# Reading a minibinder's interface with a lipoyl-binding domain

A lysine flanked by two methionines marks this site on the lipoyl-binding domain-containing protein from a Chloroflexota bacterium, placing a positive charge between hydrophobic side chains. All structures and binding effects described here were computed, not measured, and may be mistaken.

Target sequence: MYSLEERQPPNVDTAVRESNPAHAQKVLTAPMAGTIVKVQVHEGDSVEQRQVLVILSAMKMEHTIVAPYAGKVRRVHYQEGAVVKGGAALVEME

Starting binder, 88 residues: SLERDIEAIRDFLEIFANPKSPYGVSERARRAFRRILRRFEAGEYEEAARLLRELMERHPAPSELLADVYRSALKNLREVVREVRALQ

Backbone model:
Amino acid sequence: MYSLEERQPPNVDTAVRESNPAHAQKVLTAPMAGTIVKVQVHEGDSVEQRQVLVILSAMKMEHTIVAPYAGKVRRVHYQEGAVVKGGAALVEME
Amino acid sequence: SLERDIEAIRDFLEIFANPKSPYGVSERARRAFRRILRRFEAGEYEEAARLLRELMERHPAPSELLADVYRSALKNLREVVREVRALQ
């Protein structure tokens, strides 16, 4: 039995897909409506896993949005003081 | 304000009741969120709080961030209950 798709490639394959980290949340969204209190990164920054990227104030508490893996910040959608709705994209990772 | 708190809680409930939620919430948890949302929309805030606490016990949040969000939502919903009672 063989895989057809390709033998790929750049790496593959048979192993359990560690490409699942590439499916990890690259777009970090607001879990609820709130106000951006701090933005601690810029587009192009390299960040470490669990590094705080944005602090959101919602329901009288601050919630930290952290990097799910070490990598580069592709886009930052809002500035401090912005009011966002739940589901709003806050930060995109590469 | 009370209205802002209600809106924030509604947004939270709508996101997690949505079958297309991106947060790794199980289908059973989503159904529980829909039940909570219906009680909340009916103004039954104390019952919504009871159901949210029950959901947190039966369907733990899939991440630390979401666990914090669930606790914040329950705290605020209980505050809404207290504020509504104070108006009576």

In the starting model, the binder's first helix formed a salt bridge from D5 to target K60 and rested I15 on target G86. Its fourth helix lay across target P31, M32, M59 and M61. Each step was compared with the reference, the best design up to that point. Residues belong to the binder unless labelled as the target's.

## Step 1: D68N+A73W

D68N+A73W was inferior by the score, and the complex could not be modelled with confidence. Both positions lie in helix 4, where D68 had grazed target H63 and A73 had sat against target M59. Tryptophan may have been too large for an alanine's space, although D68N was not tested separately.

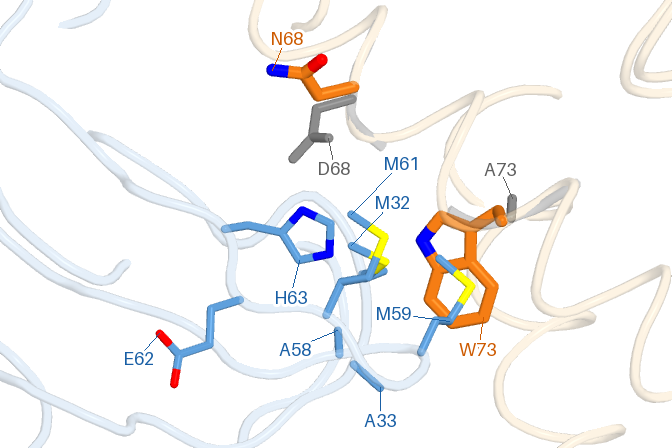
A73W and D68N near target M59, M61 and H63, with old side chains gray, new ones orange and target residues blue. The close-ups each come from a single predicted structure, whose polar contacts are dashed; the text follows the consensus of the predictions, so the two can differ.

## Step 2: I6K+Y23V

I6K+Y23V left the score about level, so the reference stayed. Position 6, in helix 1, made no lasting target contact in either form. Y23, in a loop, had hydrogen-bonded to target T29 and the backbone of target A30. Valine only brushed target P31, while L65 gained packing there. The tyrosine's bonds appeared dispensable, or their loss was offset.

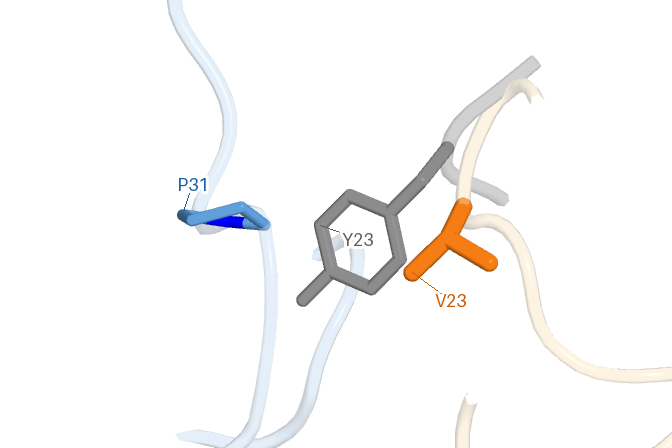
Y23V beside target P31.

## Step 3: L66M+S72Y

By the score, L66M+S72Y was inferior, and it yielded no reliable binding arrangement. In helix 4, L66 had scarcely reached target P31, whereas S72 had bonded to the backbone of target M59 and nestled against target M61. A serine that close to the backbone probably leaves little room for a ring.

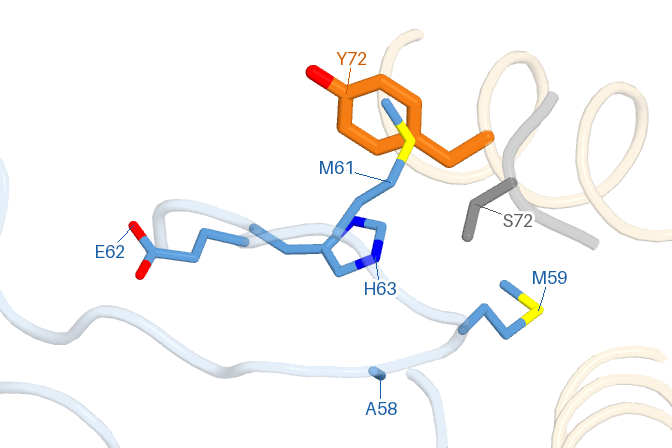
S72Y beside target A58, M59 and M61.

## Step 4: Y23T+L65S

The score hardly moved with Y23T+L65S, and neither mutation was kept. T23 lost the tyrosine's hydrogen bonds. In helix 4, L65 had only skimmed the target, but serine bonded to the backbone of target T64 and V66 and touched target I65. New bonds need not bring a net gain, since polar groups give up water to form them.

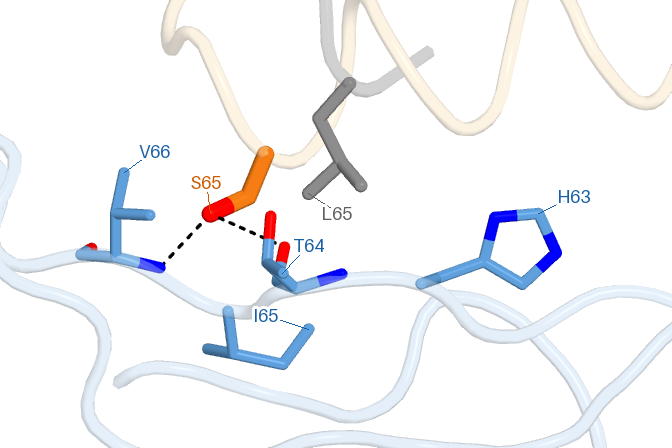
L65S beside target T64, I65 and V66.

## Step 5: I15F+D68S

I15F+D68S was far superior by the score and became the reference. Where isoleucine had reached only target G86, phenylalanine covered target P31, G86 and G87. Proline and glycine offer shallow surfaces that suit a flat ring. S68 turned a glancing contact with target H63 into a hydrogen bond. L65 also settled onto target P31, while S72 lost its backbone bond. Either mutation, or both, could account for the gain.

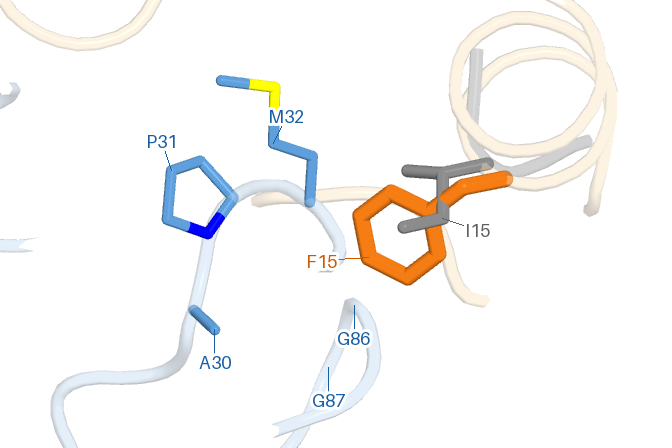
I15F beside target P31, G86 and G87.

## Step 6: S72W+E79R

S72W+E79R proved far inferior by the score, with no dependable placement of the binder. S72 had fitted against target M59 and M61, and tryptophan probably crowded them. Further along helix 4, E79 had formed a salt bridge with target K60, so arginine would have set like charges together.

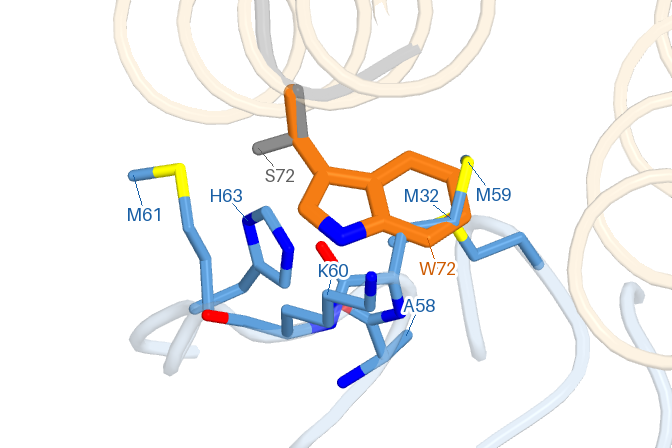
S72W beside target M59, K60 and M61.

## Step 7: P22K+L65N

The P22K+L65N variant was inferior by the score. Loop residue P22 had lightly touched target P31, and lysine made no lasting contact. N65 gave up leucine's packing on that proline, kept target I65 and bonded to the backbone of target V66. The binder shifted, bringing F16 onto target P31 and E64 into a salt bridge with target R50. These gains evidently did not compensate, perhaps for lost hydrophobic cover or a more flexible loop.

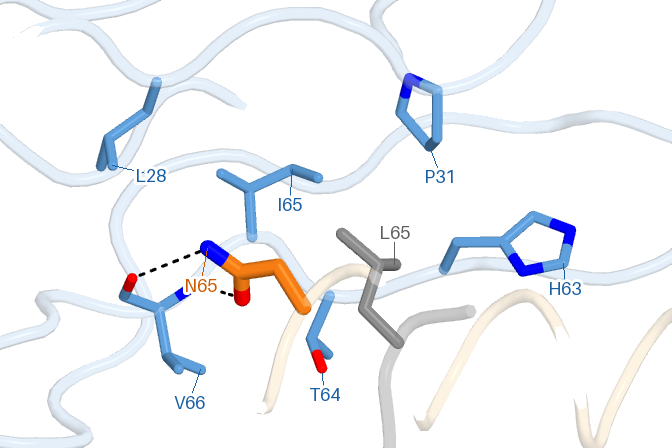
L65N near target P31, I65 and V66.

## Step 8: F16Y+L87Q

Superior by the score, F16Y+L87Q was carried forward. F16, in helix 1, had just reached target P31, and tyrosine's added hydroxyl allowed a hydrogen bond to that residue's backbone. The binder moved, and S72 bonded to the backbone of target A58 and M59. Position 87, at the end of helix 4, stayed clear of the target, making F16Y the likelier contributor.

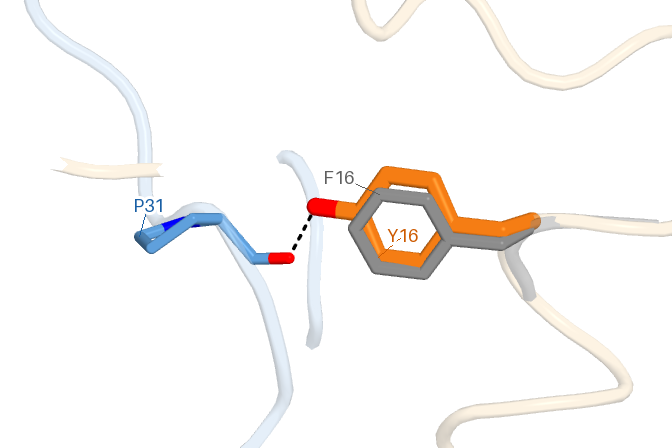
F16Y beside target P31.

## Step 9: S63P+N76Y

With S63P+N76Y, the design was far inferior by the score. Loop residue S63 had no regular partner, and proline merely brushed target P21. In helix 4, Y76 extended asparagine's contact with target M59 to target K60. However, the binder shifted, V69 left target H63 and S72 lost its bond to target M59. The ring may have displaced the helix, or proline may have constrained the preceding loop.

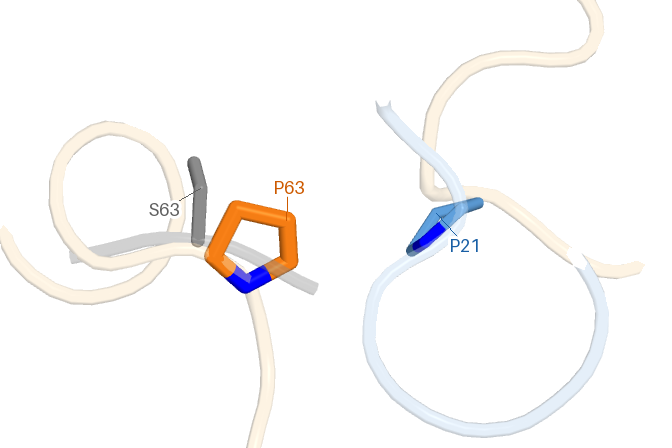
S63P beside target P21.

## Step 10: F15R+L65D

F15R+L65D came out far inferior by the score, and no trustworthy complex emerged. F15 had covered target P31, G86 and G87, while L65 had lain against target P31 and I65. Both mutations put charges where nonpolar groups had met the target, and burying an unpaired charge is generally costly.

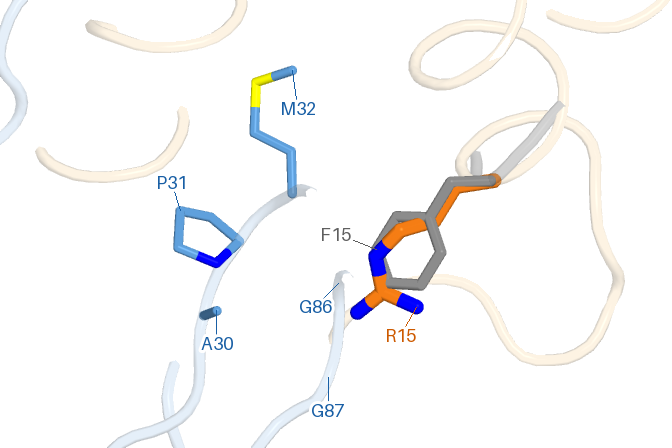
F15R beside target P31, G86 and G87.

## Step 11: F15H+N76W

The score placed F15H+N76W as far inferior. Histidine, smaller and more polar than phenylalanine, lost both target glycines and only grazed target P31. W76 spread from target M59 onto target K60 and M61, but the binder moved and Y23 lost contacts with target T29, A30 and P31. Poorer cover at 15 and excess bulk at 76 were both plausible causes.

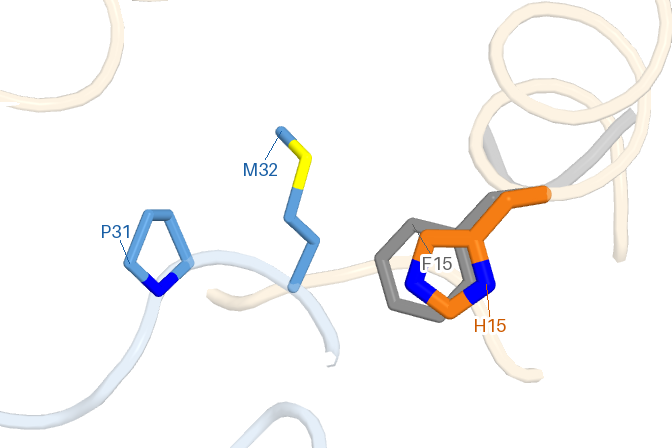
F15H near target P31 and M32.

## Step 12: V69I+S72A

V69I+S72A was superior by the score and replaced the reference. In helix 4, I69 kept valine's partners, target P31, M32 and H63, with one more carbon to pack among them. A72 surrendered serine's backbone bonds but stayed against target M59 and M61 as the binder shifted. Alanine favors helices and suits nonpolar neighbors, which may have outweighed those bonds.

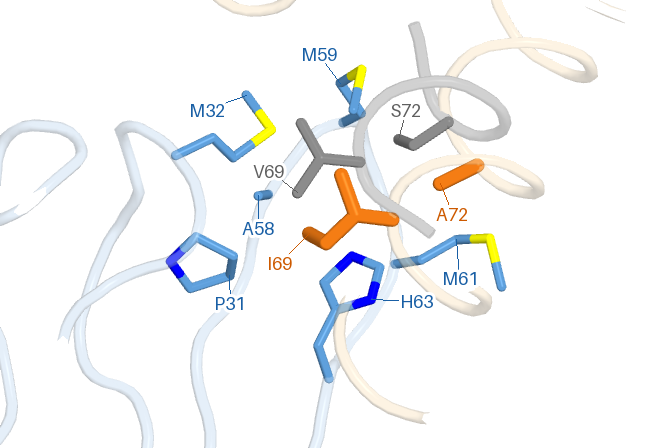
V69I and S72A against target P31, M32, M59, M61 and H63.

## Step 13: F12I+R30K

By the score, F12I+R30K was far inferior. Position 12, in helix 1, touched target M32 and M59 before and after, and position 30, in helix 2, stayed off the target. The binder shifted, and Y23 gained hydrogen bonds to target T29 and A30. These contacts do not explain the drop, though methionine often packs well against an aromatic face, which isoleucine lacks.

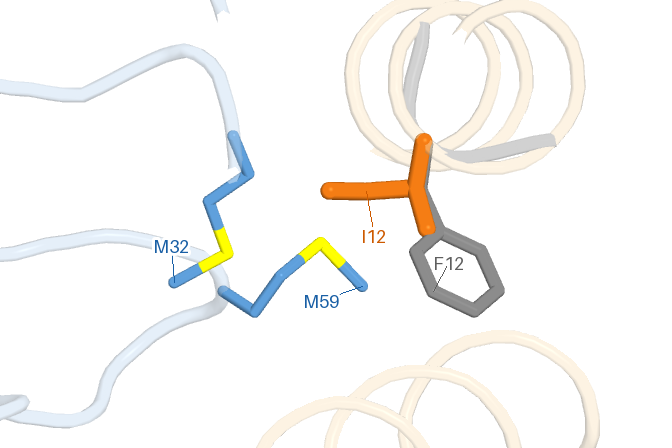
F12I beside target M32 and M59.

## Step 14: S68K+I69L

S68K+I69L ranked as inferior by the score. Lysine lost serine's hydrogen bond to target H63 and only skimmed target M61, while L69 kept isoleucine's partners. As the binder moved, Y23 stopped packing against target T29 and L65 left target I65. The missing bond was a plausible cause, although leucine's different shape may have contributed.

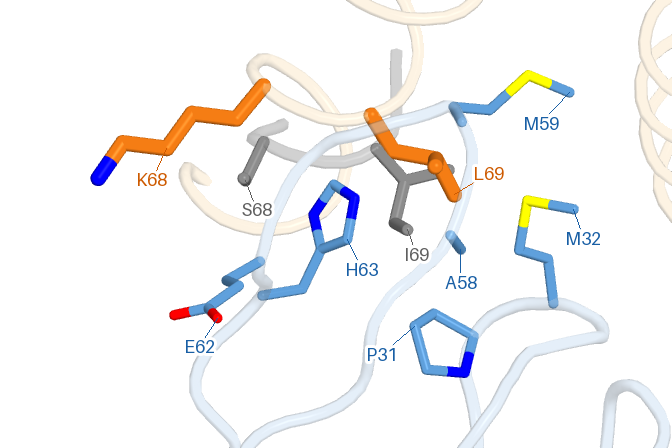
I69L and S68K near target P31, M32 and H63.

## Step 15: Y23F+I69S

Y23F+I69S scored about the same as the reference, which was retained. The binder shifted, and F23 exchanged tyrosine's contacts with target T29, A30 and P31 for target Q25. S69 made only faint contact with target P31, M32 and H63. The contacts do not explain why losing this packing cost so little, but the result cautioned against treating I69 as essential.

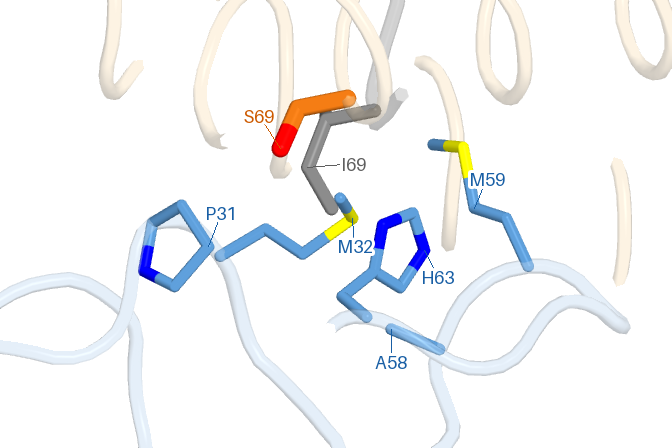
I69S near target P31, M32 and H63.

## Step 16: S21A+N76L

The S21A+N76L variant was superior by the score and became the reference. Loop position 21 stayed away from the target. L76 traded asparagine's bond to the backbone of target M59 for packing against both target M59 and K60. Leucine probably suited the methionine and the lysine's hydrocarbon stem without the bulk of tyrosine or tryptophan. F15 also gained target M32, while Y23 stopped packing on target T29.

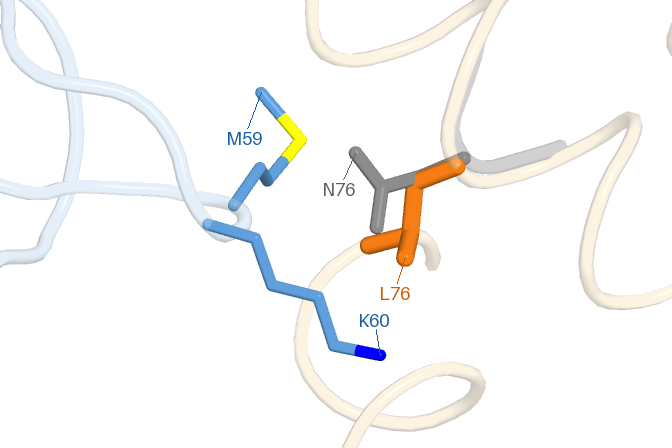
N76L beside target M59 and K60.

## The resulting design

The best design carried I15F+F16Y+S21A+D68S+V69I+S72A+N76L+L87Q. It was far superior to the start by the score, with a confidently predicted interface.

Final binder sequence: SLERDIEAIRDFLEFYANPKAPYGVSERARRAFRRILRRFEAGEYEEAARLLRELMERHPAPSELLASIYRAALKLLREVVREVRAQQ

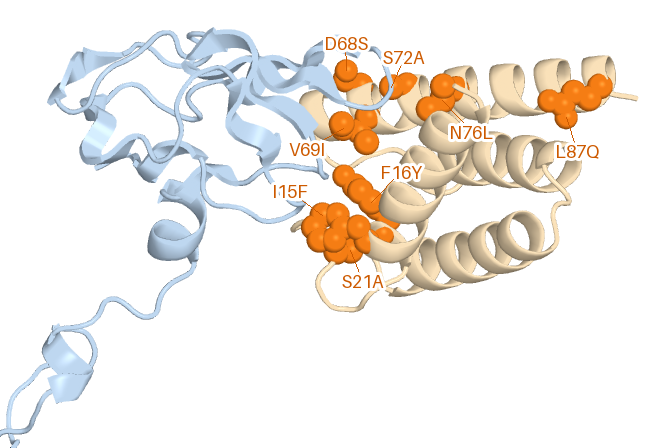
The final complex, with the target pale blue, the binder pale orange and side chains that differ from the start as orange spheres.

## What this target wants from a binder

The predictions favor hydrophobic cover over target P31, M32, M59 and M61, bordered by polar contacts. Because mutations came in pairs, each position's preference remains an inference.

On helix 1, the models favor phenylalanine at 12 against target M32 and M59, phenylalanine at 15 over target P31, M32 and G86, and tyrosine at 16 to bond with the backbone of target P31. On helix 4, they favor serine at 68 for target H63, small alanines at 72 and 73, and leucine at 76 against target M59 and K60. Acidic D5 and E79 pair with that lysine. L65 and I69 add packing, although variants with serine at either position held level, as did those replacing Y23.

The predictions argue against large aromatics at 72, 73 or 76, polar or charged replacements for F15, isoleucine at 12, asparagine or aspartate at 65, and positive charges at 68 or 79.